# Shaping a nanobody against a DUF1330 protein

Our target is a DUF1330 domain-containing protein from Pseudomonadota, and the sequence here may be just one domain of it. The site we are looking at spans a helix, neighbouring strands and loops, mixing hydrophobic side chains with charged ones.

The target sequence: MPAYVIGEVKILKPDELGAYGRMVAEAVARYGGRYLARGAEPFVFEGGPAHNVLLIEFPDGETARKWYASPEYQAAKKLREGKTNLRLCVIEP

Our starting binder, a nanobody of 115 residues: QLQLVESGGGLVQAGGSMRLSCAASRNIGINFMGWHRQAPGKQRELVAKISRYSTYYADSVKGRFTISRDNTKNTVYLQMNSLKVEDTAVYYCAAATNVFDWDYWGQGTQVTVSS

Here is the predicted structure of the unmutated complex.
Amino acid sequence: MPAYVIGEVKILKPDELGAYGRMVAEAVARYGGRYLARGAEPFVFEGGPAHNVLLIEFPDGETARKWYASPEYQAAKKLREGKTNLRLCVIEP
Amino acid sequence: QLQLVESGGGLVQAGGSMRLSCAASRNIGINFMGWHRQAPGKQRELVAKISRYSTYYADSVKGRFTISRDNTKNTVYLQMNSLKVEDTAVYYCAAATNVFDWDYWGQGTQVTVSS
């Protein structure tokens, strides 16, 4: 059953994330994930202000956790240090 | 694959107006589009950005430039009024399919403002 990684991202340093964006996309693809949203701007009904939304589908929750722990993603994560505020989690509906 | 084609540049007198257009080959997956410019000897700078619900302008152009979108034509416009010699640059249309980077760029169009 698919798992979904959900992110809310506030960009702190917009001109410094190109390398991160490329590396994280490669890591997602390597682990069989696909983006459903890559920083979509939400229309806020309640509880704003909101940040941009990341939504990634993986084949299952085990694969999503392997992706997060992977050398590929952890290398990408270093490139975003201090440059974003990111809340990131996975759900297994 | 997304392709961006700019048009509308050229020579204009200071105080004049010009409109740039950028046609995108697809609308699917675009988070924002925008215009950057690069003057000789300077770093490329973001001039204006448009997303689904909001716009952004650099302070140097605020009140003089307006970005707008025609979703039926997949086209973004930059209306440039009260042009100054300092606005002389190559103007690039760009699109972002992700929040982290501008991943598609047009070839650029020259805007020259003469006194």

Numbering runs sequentially along each chain, without an antibody scheme. Every structure and binding effect here comes from computation rather than experiment.

At the start, the binder's CDR2 gathers around target E41, while CDR3 reaches target I11, R38 and the helix from L17 to R22. All mutations are in the binder, and a script makes them on the best design so far.

## N31S and Y53H

Computed against the starting design, N31S with Y53H is negative for binding. In CDR1, N31 hydrogen-bonds to the backbone of target R38, whereas the shorter serine finds no lasting contact. In CDR2, histidine keeps the tyrosine's contacts with target E41 and F43 but loses P42. Binder R52 also loses its backbone hydrogen bond to E41. Either mutation could be responsible, and we keep neither.

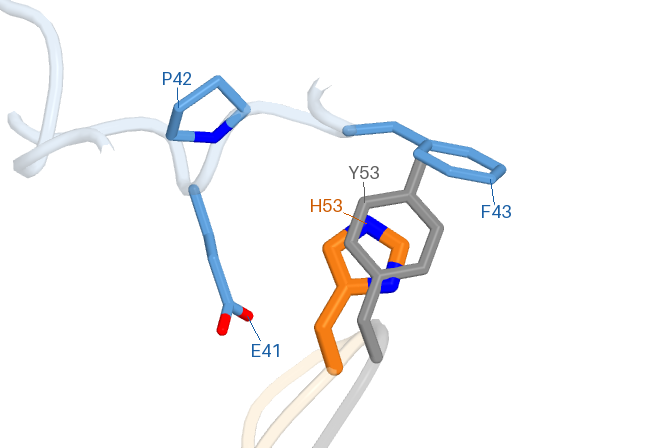
Y53H beside target E41, P42 and F43, with the old side chain gray, the new one orange and target residues blue. Here and below, any dashes link polar atoms that lie close in one sampled model; the text goes by what most predictions agree on, which may be fewer bonds.

## Y53R and T97D

For binding to the target, Y53R with T97D is predicted to be beneficial. Arginine keeps the backbone hydrogen bond to target E41 and lies against E41 and F43, giving up P42. In CDR3, residue 97 only grazes target R38, before and after. Both new charges complement their target neighbours, which may help.

Elsewhere, binder framework residue L46 gains packing and a backbone hydrogen bond with target D15, and binder Y56 meets target P14, although binder N31 loses its hydrogen bond. We carry both mutations forward.

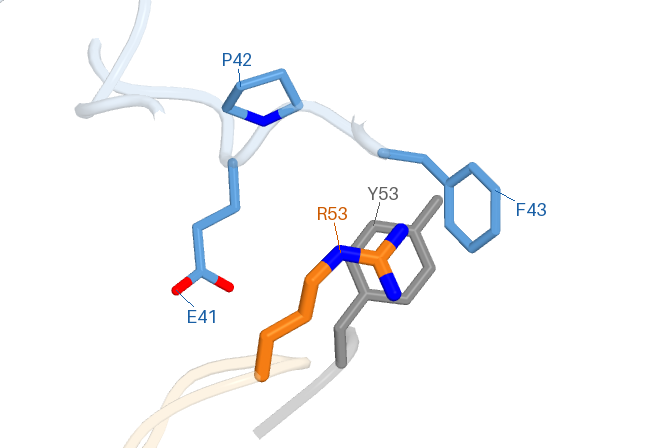
Y53R with target E41, P42 and F43.

## D97S and D101G

With D97S and D101G, predicted affinity goes sharply down. Residue 97 stays at the fringe of target R38. But D101, in CDR3, rests against target G18 and R22 and forms a salt bridge with that arginine, while glycine merely brushes G18. Binder R52 loses its bond to target E41 too. The missing salt bridge is the likeliest cause, though the pair doesn't isolate it. Both aspartates stay.

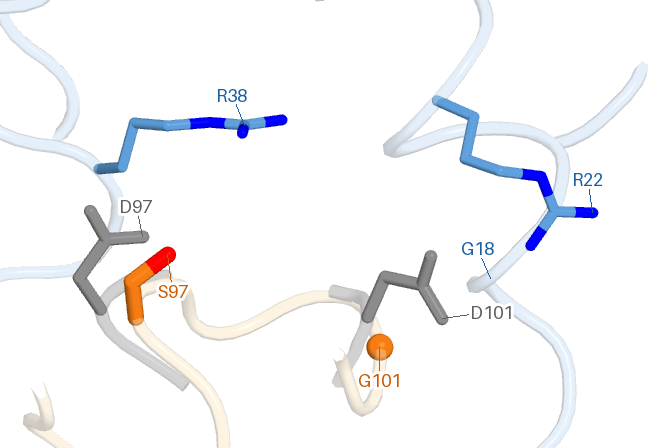
D101G and D97S with target G18, R22 and R38.

## S54Y and V99I

According to the prediction, the S54Y and V99I variant binds worse than the best design so far. Binder S54 hydrogen-bonds to target E41, and the bulky tyrosine replaces that bond with packing. Isoleucine at 99 keeps what valine has: contact with target I11, G39 and N52, and a backbone-to-backbone hydrogen bond with R38. Farther away, binder L46 loses its bond to target D15, and binder F100 and D101 lose packing with target V9 and R22, respectively. We drop the pair.

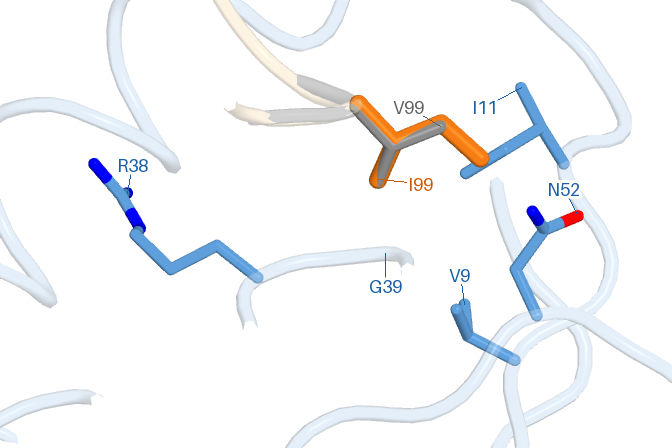
V99I among target V9, I11, R38, G39 and N52.

## G29A and A96S

Here's the takeaway for G29A with A96S: predicted binding improves. Neither position 29 in CDR1 nor 96 in CDR3 touches the target consistently, before or after, and binder D101 even loses its packing against target R22. So the contacts don't explain the gain. Alanine is less flexible than glycine and might steady its loop, but that is conjecture. Both mutations go forward.

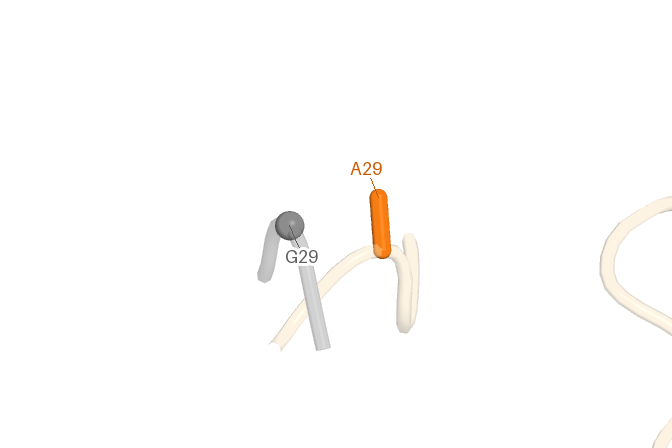
G29A, with the old binder laid onto the new pose and no target residue close enough to draw.

## Y56M and N98W

Computed against the best design so far, Y56M with N98W is strongly negative for binding. Methionine in CDR2 still meets target P14. In CDR3, N98 leans on target R38, and tryptophan extends that to G21 and Y35, while binder L46 loses its packing with target D15. Perhaps the large ring nudges the binder out of position. Notice that touching more of the target need not help. We keep neither mutation.

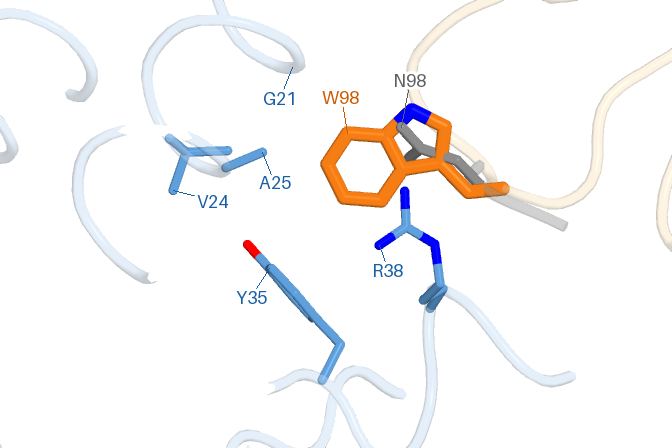
N98W with target G21, V24, A25, Y35 and R38.

## V99I

For modelled binding, V99I alone is essentially inconsequential. Both branched hydrophobic residues sit against target I11, G39 and N52, and the backbone bond to R38 survives. There seems to be room for the extra carbon but no reward, which points to S54Y as the likely problem in the earlier pair. Valine stays.

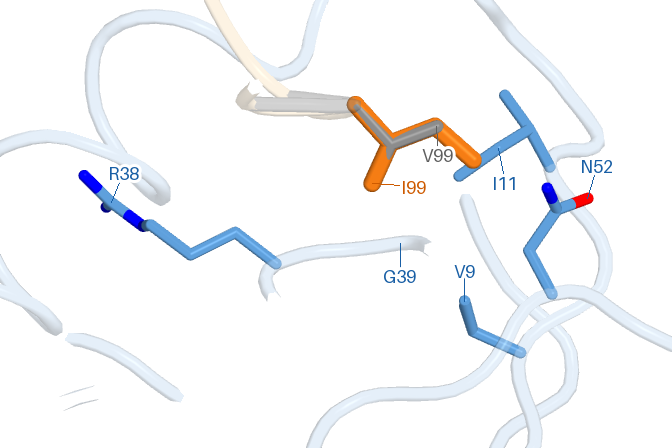
V99I beside target V9, I11, R38, G39 and N52.

## I30N and R53Y

For I30N with R53Y, the affinity prediction points steeply down. Position 30 in CDR1 has no stable target contact either way. In the best design so far, R53 makes an additional hydrogen bond to the backbone of target E41. Tyrosine loses that bond while regaining contact with P42. Binder L46 and Y56 also lose their packing on the target's P14 and D15 loop. The arginine may matter, though I30N could also disturb CDR1. Both mutations are discarded.

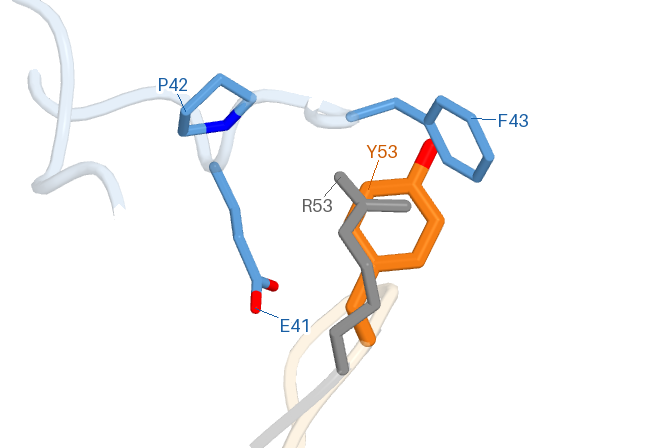
R53Y with target E41, P42 and F43.

## R53Y and S54T

According to the prediction, the R53Y and S54T variant binds far worse than the best design so far. Threonine preserves serine's hydrogen bond to target E41. Tyrosine again lacks arginine's bond to the E41 backbone, and binder L46 slips off target P14. Suspicion of R53Y grows, although threonine's extra methyl could contribute. We keep R53 and S54.

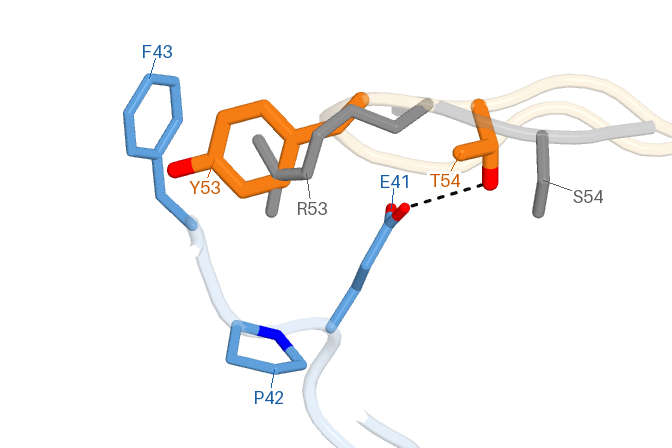
R53Y and S54T with target E41, P42 and F43.

## N98D and F100E

The takeaway for N98D with F100E is that predicted binding deteriorates badly. Beforehand, N98 touches target R38, and F100 nestles among target V9, I11, L17, Y20, G21 and L54, with a backbone-to-backbone hydrogen bond to G18. Afterwards, the binder cannot be placed reliably, so we have no new contacts to read. A carboxylate in that hydrophobic pocket would probably be costly, but N98D may share the blame. Neither is kept.

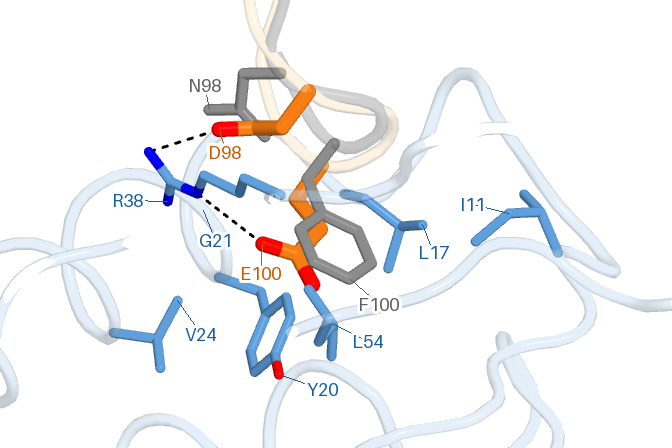
F100E and N98D with target I11, L17, Y20, G21, V24, R38 and L54.

## F32L

Computed against the best design so far, F32L is strongly negative for binding. This CDR1 phenylalanine touches only target G39, yet with leucine there is no trustworthy pose. That modest contact hardly explains such a loss. The aromatic ring may also brace the binder's own loops in a way leucine cannot. F32 stays.

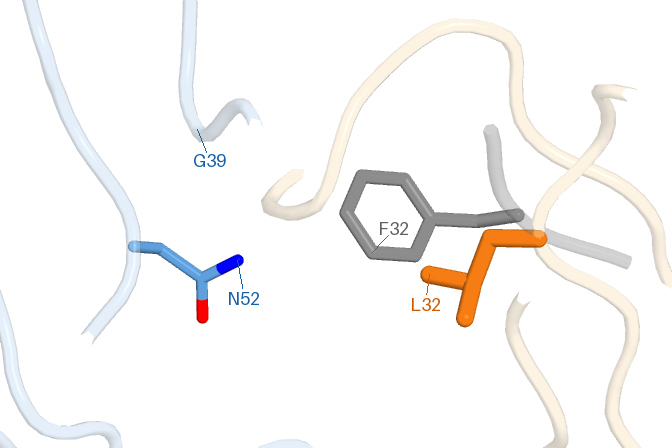
F32L near target G39 and N52.

## F32L and F100L

For binding to the target, F32L with F100L is predicted to be very harmful. We remove the ring against target G39 and the ring in the hydrophobic pocket, and the binder's placement becomes uncertain. Since F32L does that alone, we learn little about leucine at 100. Both phenylalanines remain.

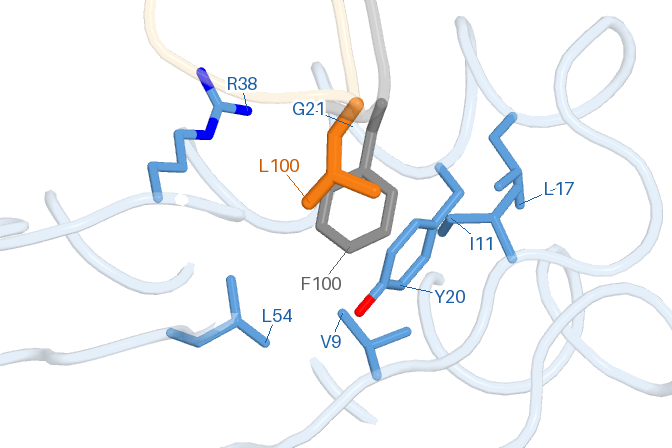
F100L with target V9, I11, L17, Y20, G21, R38 and L54.

## S51G

With S51G, predicted affinity goes up. Serine in CDR2 hydrogen-bonds to target E41, while glycine scarcely reaches it. However, binder F32 now packs against E41. Removing the side chain plausibly lets the surfaces settle together, and a hydrogen bond may be worth little when its partners must shed water to form it. This becomes the best design so far.

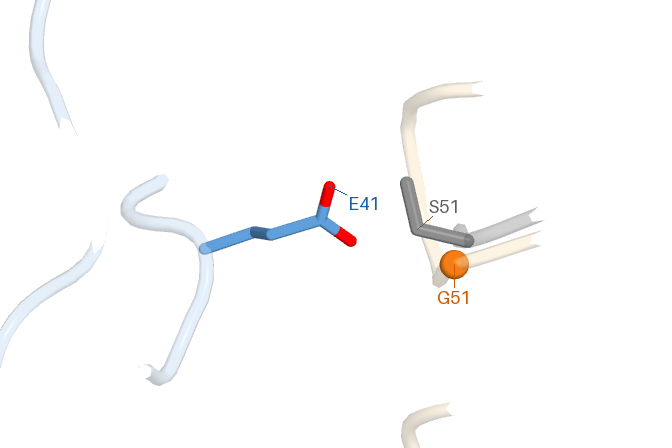
S51G beside target E41.

## G51S and R53Y

According to the prediction, the G51S and R53Y variant binds far worse than the best design so far. Serine recovers its bond to target E41, and binder F32 loses its contact there. R53 by now hydrogen-bonds to the backbones of both target E41 and P42, and tyrosine trades those bonds for packing. Binder L46 also leaves target P14. Both reversions probably cost something, and we keep neither.

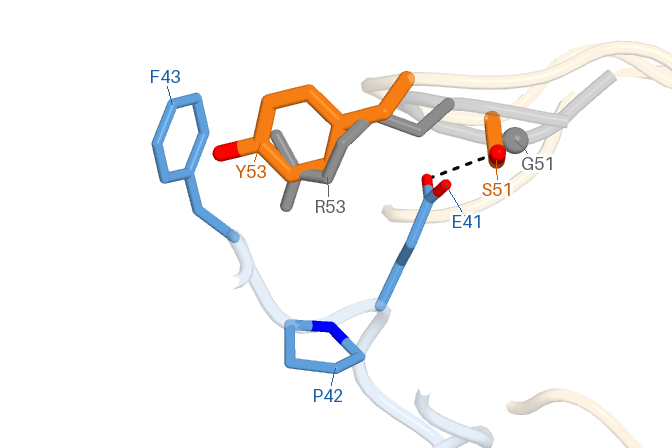
R53Y and G51S with target E41, P42 and F43.

## G51K

Here's the takeaway for G51K: modelled binding deteriorates severely. Glycine just skims target E41, so you might expect lysine to add a salt bridge. Instead, no dependable pose emerges. With glycine also preferred over serine, the simplest inference is that space here is tight. We stay with glycine.

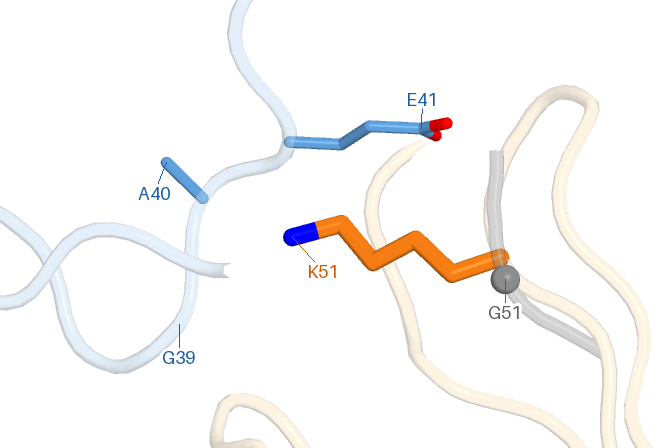
G51K with target G39, A40 and E41.

## Y56W and F100V

Computed against the best design so far, Y56W with F100V is heavily negative for binding. Y56 rests on target P14 and F100 occupies the pocket, but the mutant's pose is too uncertain to interpret. Valine may underfill the pocket, tryptophan may crowd P14, or both. We set the pair aside.

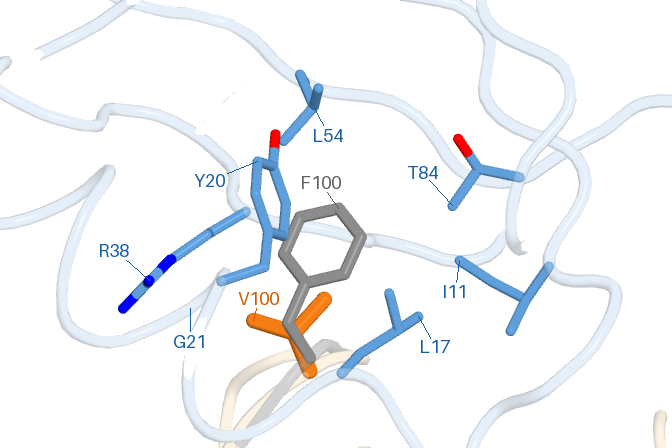
F100V with target I11, L17, Y20, G21, R38, L54 and T84.

## G51K and F100W

For G51K with F100W, expected affinity is far down. Lysine adds bulk near target E41, tryptophan enlarges the ring that sat in the pocket, and again the complex has no reliable arrangement. G51K alone is enough for that, so tryptophan's own effect remains unknown. Neither goes forward.

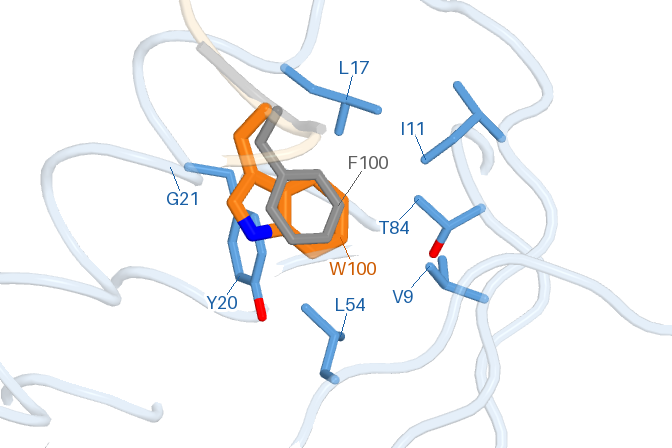
F100W with target V9, I11, L17, Y20, G21, L54 and T84.

## G29A, S51G, Y53R, A96S and T97D together

The best design overall carries these five mutations. It is predicted to bind far better than the start, and its interface is modelled with confidence.

Its sequence: QLQLVESGGGLVQAGGSMRLSCAASRNIAINFMGWHRQAPGKQRELVAKIGRRSTYYADSVKGRFTISRDNTKNTVYLQMNSLKVEDTAVYYCAASDNVFDWDYWGQGTQVTVSS

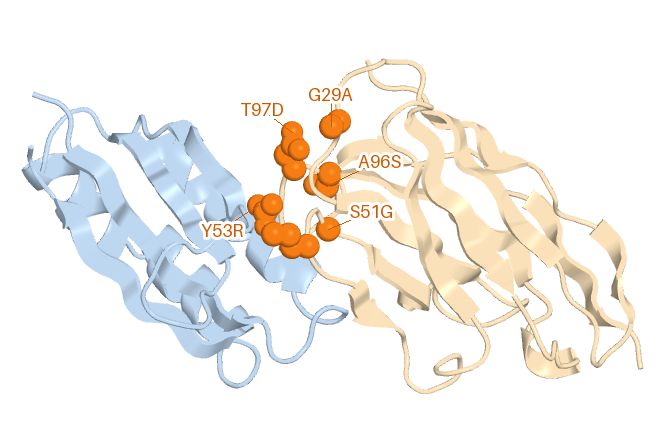
The whole final complex, with the target pale blue, the binder pale orange and side chains that differ from the start as orange spheres.

So what does this target want? In CDR3, the predictions favor phenylalanine at 100, in the hydrophobic pocket between the target's helix and strands, although it is never mutated alone. Beside it, they favor valine or isoleucine at 99, a modest side chain at 98 against target R38, and an acidic residue at 101 for target R22.

Around target E41, they favor the binder's aromatic F32, glycine at 51, arginine at 53 to bond with the target backbone, and a small hydrogen-bonding serine at 54. Binder L46 and Y56 extend the interface to the target's P14 and D15 loop.

The clearest things to avoid, each predicted to be damaging alone, are leucine at 32 and lysine at 51. With less certainty, the paired mutations argue against charging or shrinking residue 100, removing the acid at 101, returning to tyrosine at 53, and putting large aromatic rings at 54 or 98.